Target, a eukaryotic [histone H3]-lysine(4) N-trimethyltransferase: MEAIAPDDMIVEYVGQKVRNTVADVREKAYERRGIGSSYLFRIDDTTVIDATRMGNFARFINHSCQPNCYAKVVTVDGDKRIVIYSKTIINKGDEITYDYKFPIEEDKVDCLCGAPNCRGTLN

Starting design, a 65-residue minibinder: SHRERRRFILELLAGNGRRAIAEVRAEVQRLEAAGLADSEEGRLKKARLQHMEDFHARWYRKNLQ

This is the structural model for those sequences.
């Protein structure tokens, strides 16, 4: 197997679904413990997937402004899941990335993805 | 086959994990060289590195051996 074709399933972002208010409390606790808070995937205004305590390697997928993957919300029997798909062909040894699409806010978070057209911030 | 595809994907994800760990390890090394290993930043970064390494080792042992 040499490559993954575009628009092909890669991996589900597995974790514990929690309400956004629970995620906010956990985020602070994770920062205090040194774990960091980067393993929270916010699905919508109310629901977050927390991959910190339980999950898979999807939590290591970094942001890029020119990604080779994308995240899609997939509903199975009313249950929302996040599935990562290839956007472009993916070769052996490539780093897989997707655009986090953080909301534009006054508090900018620096982006170090290295893409040629990088917007300079995650948000 | 599905088995070959799954292995290919798992190796890509393991590679992402190794890159993430290498970045944090480099930051820890930079802080140590600057004499900041015992600072709050140094302590927290080392804890983050340890957490990442523990997860990667467990996952790799379970899935790629």

Every structure and binding outcome here comes from computational prediction, not from measurement.

Does L12→K/N16→L improve predicted binding over the starting design, which serves as the first template?

Result: No, it makes predicted binding far worse. In the template, binder L12 on helix 1 rests against target I90 and D94, while binder N16 touches target F60 and hydrogen-bonds to the backbone of F60 and I96. The variant cannot be placed reliably on the target. Lysine brings charge to a partly greasy spot and leucine cannot make asparagine's hydrogen bonds, so either swap could be responsible.

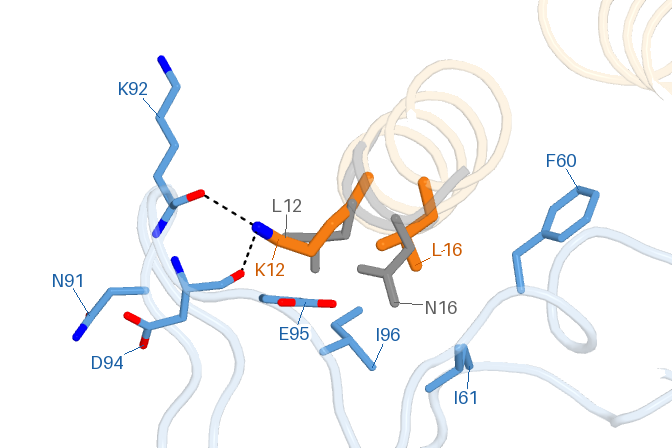
L12→K/N16→L near target F60, D94 and I96, with old side chains gray, new ones orange and target residues blue. In every panel, a dashed line is a polar contact in that particular model; the text goes by what most predictions agree on, which may be fewer bonds.

Would I9→V/R48→N make the binder better?

Result: Probably not; predicted binding looks unchanged. On helix 1, the shorter valine keeps target I10 but loses I4. On helix 2, binder R48 only grazes the target's G34–S38 loop, whereas asparagine settles against I35. Binder A20 also picks up target F60. These small shifts bring no net gain, and the template stays.

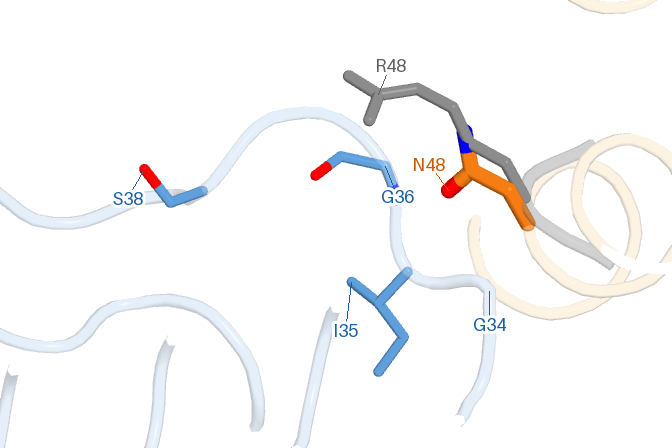
R48→N beside target G34, I35, G36 and S38.

Pick the right word for the R48→E/M52→I variant's predicted binding: stronger or weaker?

Result: Neither; about equal. Binder E48 lies along target G34, I35 and G36, with a backbone-to-backbone hydrogen bond to G34. Binder M52, also on helix 2, only brushes target Y39 and F60, while isoleucine sits against F60, as binder A20 now does. The added contacts do not translate into a better design.

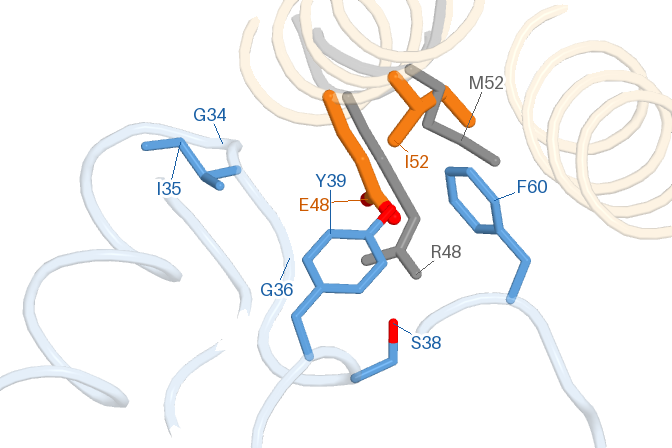
R48→E/M52→I with target G34, I35, G36, Y39 and F60.

Does the E4→Q variant represent an improvement in predicted binding?

Result: No; it is predicted to be neither better nor worse. Near the start of helix 1, either side chain just skims target M1, so the charge seems to matter little. Binder I9 loses target I4 at no evident cost.

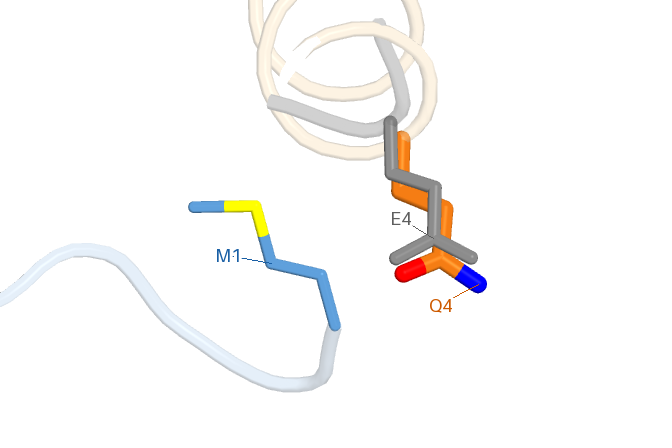
E4→Q next to target M1.

Is F8→L/R48→E predicted to be harmful or helpful?

Result: Neither, apparently. Binder F8 on helix 1 spreads across target M1, E2, A3, I4, N91 and K92, of which leucine keeps only A3, I4 and K92. Binder E48 meets target G36, and binder A20 gains target F60. A smaller hydrophobic residue seems adequate at position 8, at least in this pairing.

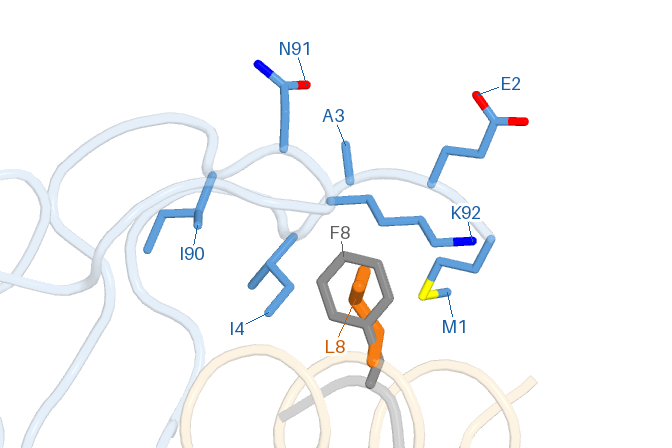
F8→L among target M1, E2, A3, I4, N91 and K92.

Does E27→A improve predicted binding to the target?

Result: No, it's roughly neutral in the model. Neither glutamate nor alanine at this helix 1 position makes lasting contact with the target, so there is little to gain or lose.

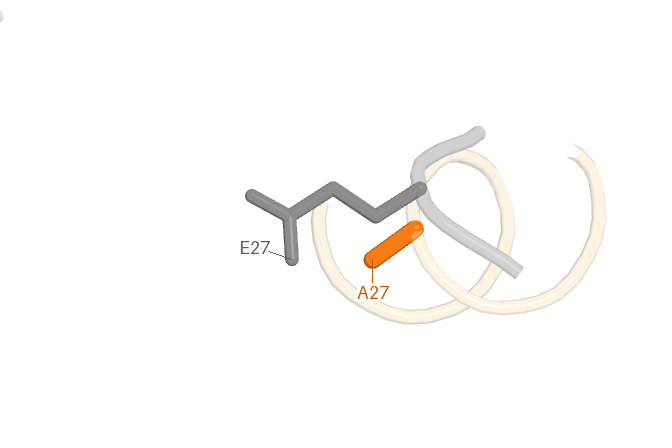
E27→A, with no target residue near enough to draw.

Would L12→F make the binder better?

Result: Probably not; predicted binding looks far worse. Leucine's fit against target I90 and D94 gives way to a complex with no dependable arrangement. Phenylalanine is hydrophobic too, so the site probably selects for size and shape as well as greasiness. As a lone swap, this points directly to the importance of binder L12.

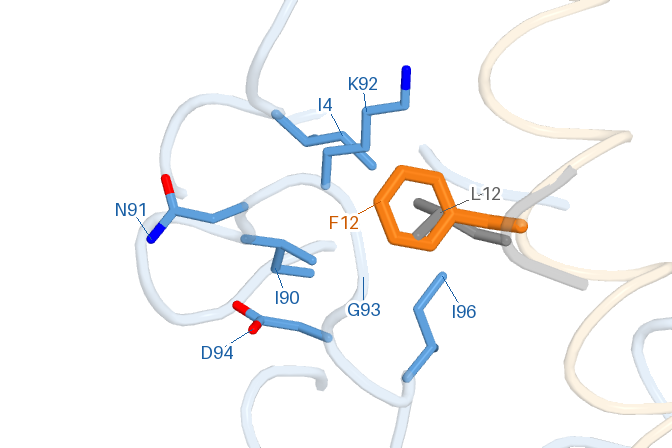
L12→F near target I4, I90, D94 and I96.

Pick the right word for the A14→V/H56→F variant's predicted binding: stronger or weaker?

Result: Stronger, in the model. Binder positions 14, on helix 1, and 56, on helix 2, both touch target F57 before and after. Valine adds nonpolar bulk and phenylalanine replaces a polar ring, which plausibly suits that aromatic side chain, though the credit cannot be divided. Binder H51 gains a hydrogen bond to the backbone of target T52, and binder M52 settles on target F60, while binder N16 loses its hold on F60. This variant becomes the template.

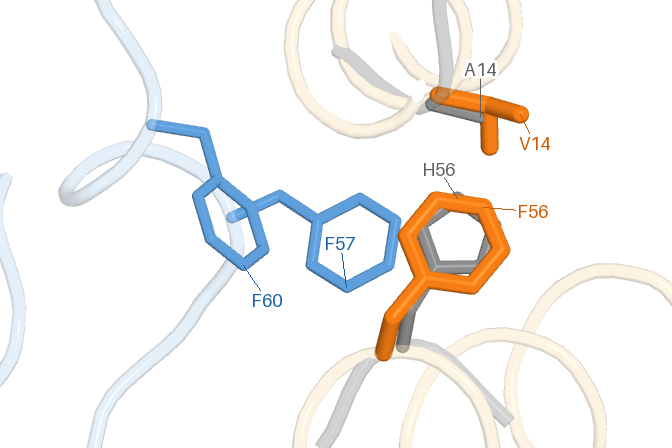
A14→V/H56→F beside target F57 and F60.

Does the R48→L/M52→P variant represent an improvement in predicted binding?

Result: No, a large predicted regression. In the current template, binder R48 hydrogen-bonds to target S38 and the backbone of I35, and binder M52 leans on target F60. The variant finds no convincing position on the target. Leucine cannot form those bonds, and proline is likely to distort helix 2. Earlier replacements of R48 were tolerated, which makes proline the likelier cause, but neither swap is tested alone.

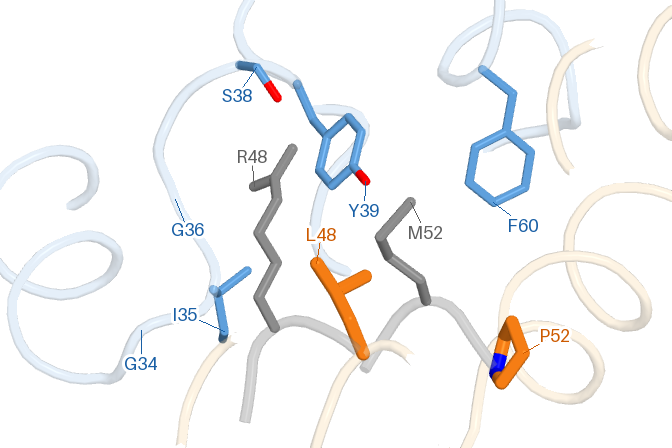
R48→L/M52→P overlaid on the template's pose, near target I35, S38 and F60.

Is W59→E predicted to be harmful or helpful?

Result: Helpful, apparently. Binder W59 on helix 2 covers target G55, N56 and F57, and glutamate keeps the last two. Binder L10 and Y60 now reach target F57 as binder F55 leaves it, and binder N16 regains target F60. Glutamate forms no salt bridge, so the benefit may come from removing a bulky ring and letting its neighbors settle. This variant is the new template.

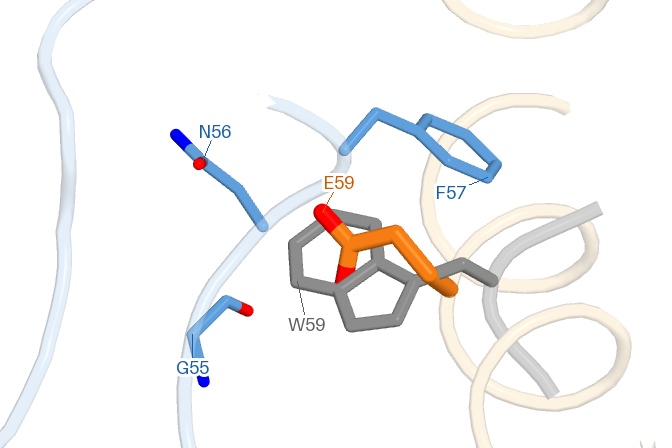
W59→E beside target G55, N56 and F57.

Does L44→K improve predicted binding to the target?

Result: No, the prediction is roughly neutral. Leucine and lysine at this helix 2 position both lie against target G34, perhaps because a glycine contact asks little of side-chain chemistry. Binder I9 gains target I4 and binder R48 gains target I35, without clear benefit.

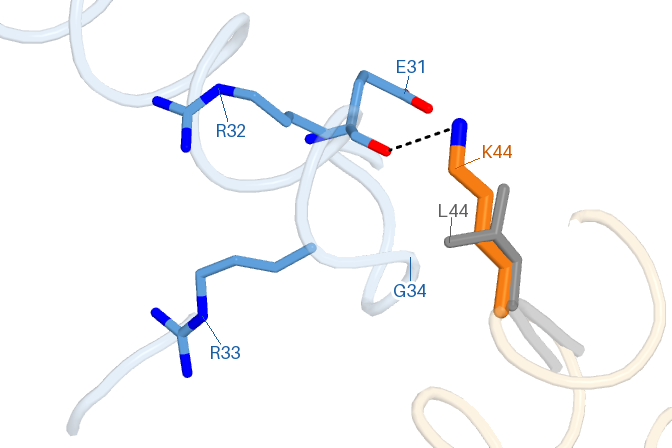
L44→K near target E31, R32, R33 and G34.

Would M52→N/L64→F make the binder better?

Result: Probably, yes; predicted binding improves. Binder M52 only grazes target Y39, R59 and F60, whereas asparagine hydrogen-bonds to Y39 and R59 and sits against F60. Position 64, at the end of helix 2, has no lasting target contact with either residue. The new hydrogen bonds are an appealing explanation, although the swaps are not separated. Binder I9 adds target I4 and binder L12 adds target K92 and G93, while binder L10 leaves target F57. Both swaps enter the template.

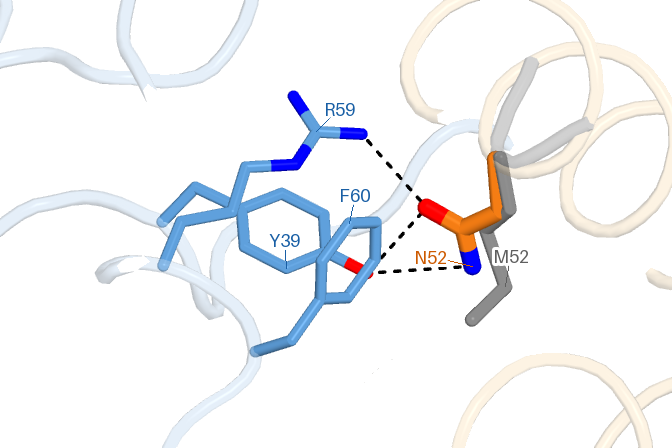
M52→N with target Y39, R59 and F60.

Pick the right word for the R19→E/Y60→D variant's predicted binding: stronger or weaker?

Result: Weaker, by prediction. Binder R19 on helix 1 forms a salt bridge with target E95, while glutamate, carrying the same charge as E95, makes no lasting contact. On helix 2, binder Y60 rests on target F57, which aspartate hardly reaches. Binder L12 also loses target I90. Either swap could contribute, and neither is kept.

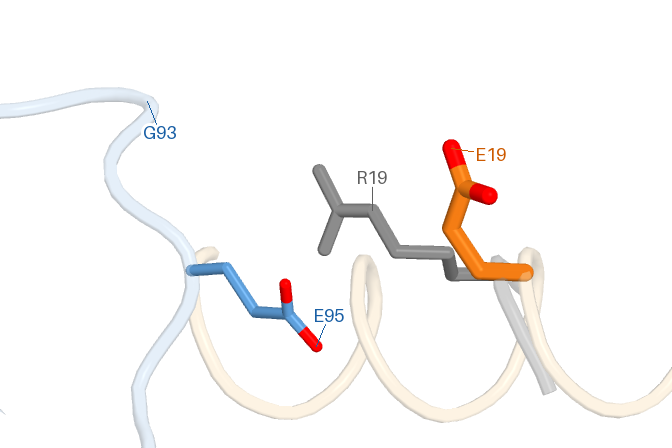
R19→E near target G93 and E95.

Does E4→Q represent an improvement in predicted binding on the current template?

Result: No; predicted binding is neither better nor worse. Binder E4 now touches target M1 and hydrogen-bonds to its backbone, while glutamine makes only glancing contact. That bond at the edge of the interface appears dispensable.

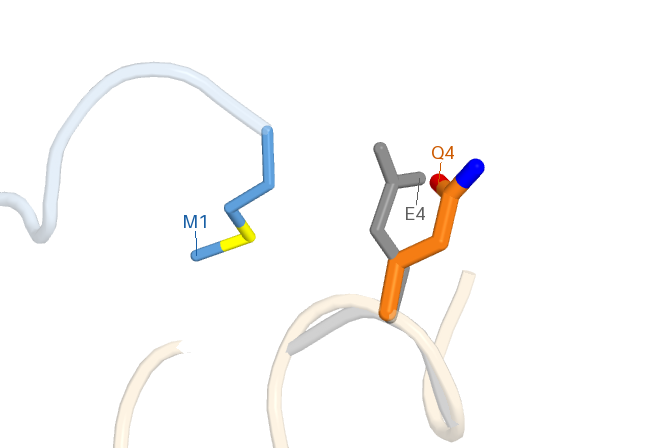
E4→Q beside target M1.

Is R19→M predicted to be harmful or helpful?

Result: Harmful, apparently, and severely so. Methionine is long and flexible like arginine but cannot form the salt bridge to target E95, and the model gives no reliable complex. Together with the glutamate variant, this suggests that binder position 19 needs its positive charge. The contacts do not explain why methionine fares worse than the charge reversal.

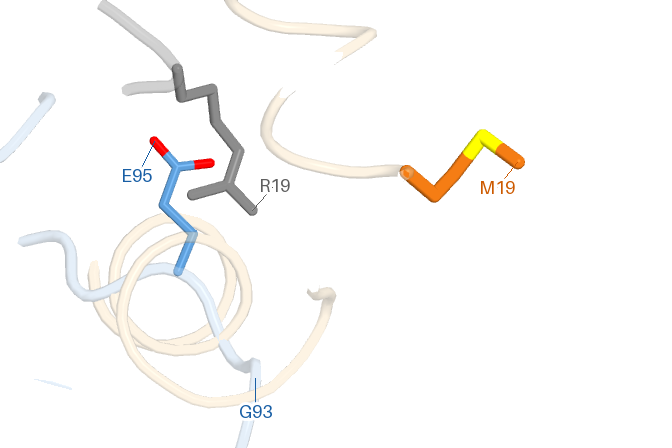
R19→M overlaid on the template's pose, near target G93 and E95.

Does E4→I/A47→N improve predicted binding to the target?

Result: No, it's predicted to be roughly neutral. Isoleucine at binder position 4 gives up target M1 altogether. On helix 2, binder A47 just brushes target R33 and G34, while asparagine hydrogen-bonds to the R33 backbone. Binder L12 loses target I90. The gains and losses may cancel, or each may count for little.

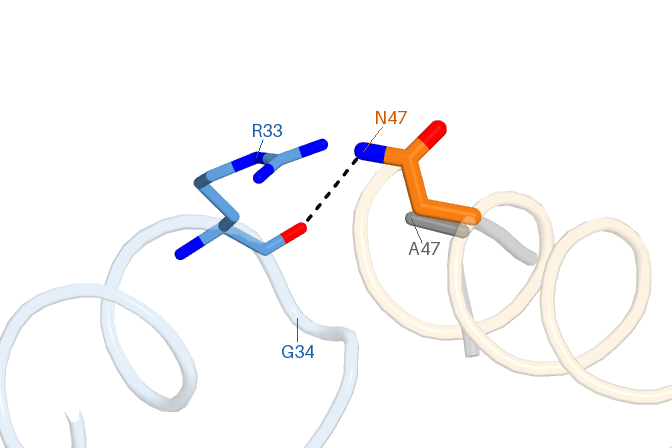
A47→N beside target R33 and G34.

Would L12→F/F56→Y make the binder better?

Result: Probably not; predicted binding looks far worse. Binder F12 keeps target I90, K92 and I96 but trades G93 and D94 for I4 and N91. Binder F8 loses target N91 and K92, and binder I9 loses target I4, as if the new ring crowds them out. Binder F56 rests on target F57 and F60, whereas tyrosine leaves F57 and only skims F60, N62 and E95. Binder L10 gains target F57. L12→F was damaging alone on the starting design, so tyrosine's share is uncertain.

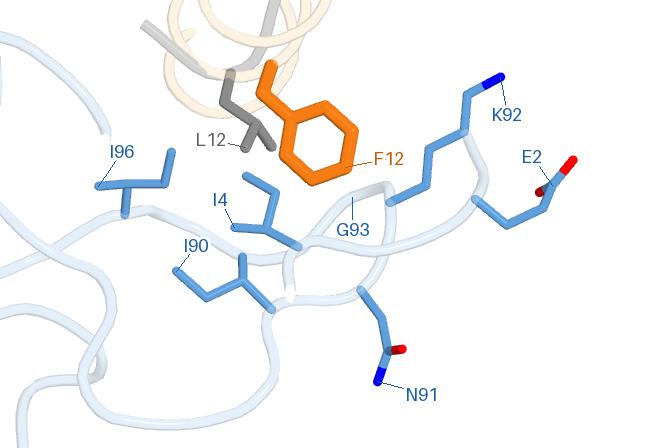
L12→F among target I4, I90, N91, K92 and I96.

The best design overall carries A14→V/M52→N/H56→F/W59→E/L64→F and is predicted to bind far better than the start, with a confidently modelled interface: SHRERRRFILELLVGNGRRAIAEVRAEVQRLEAAGLADSEEGRLKKARLQHNEDFFAREYRKNFQ

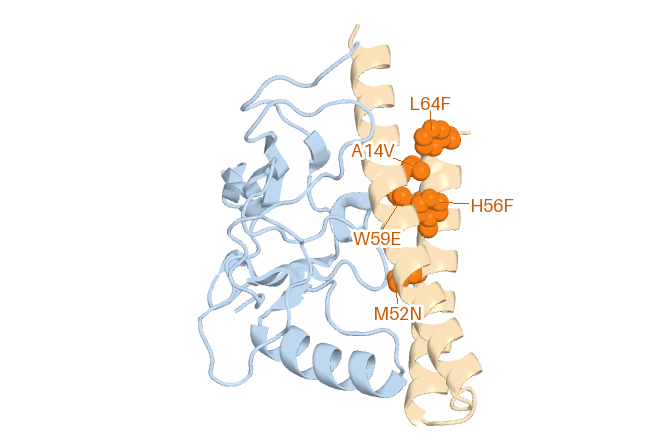
The whole final complex, with the target pale blue, the binder pale orange and side chains that differ from the start as orange spheres.

On helix 1, the predictions favor leucine at binder position 12, against target I90, K92–D94 and I96, and arginine at 19, paired with target E95. Binder N16, bonded to the backbone of target I96, is worth keeping, though it is only replaced alongside L12. Binder R5, with its salt bridge to target D8, and L13, against target V11, F57 and I61, also support the interface but are never varied.

Around target F57 and F60, the predictions favor nonpolar binder residues, V14 and F56, with Y60 nearby and glutamate rather than tryptophan at 59. They also favor the variant with binder N52, a small polar residue that hydrogen-bonds to target Y39 and R59. Binder positions 4, 27, 44 and 47 look permissive, 8 and 9 accept smaller hydrophobic residues, and 48 accepts asparagine or glutamate on the starting design.

The predictions argue most clearly against phenylalanine at binder position 12 and against losing the positive charge at 19. Lysine at 12, leucine at 16 or 48, proline at 52, tyrosine at 56 and aspartate at 60 are also suspect, although each appears only in a pair of swaps.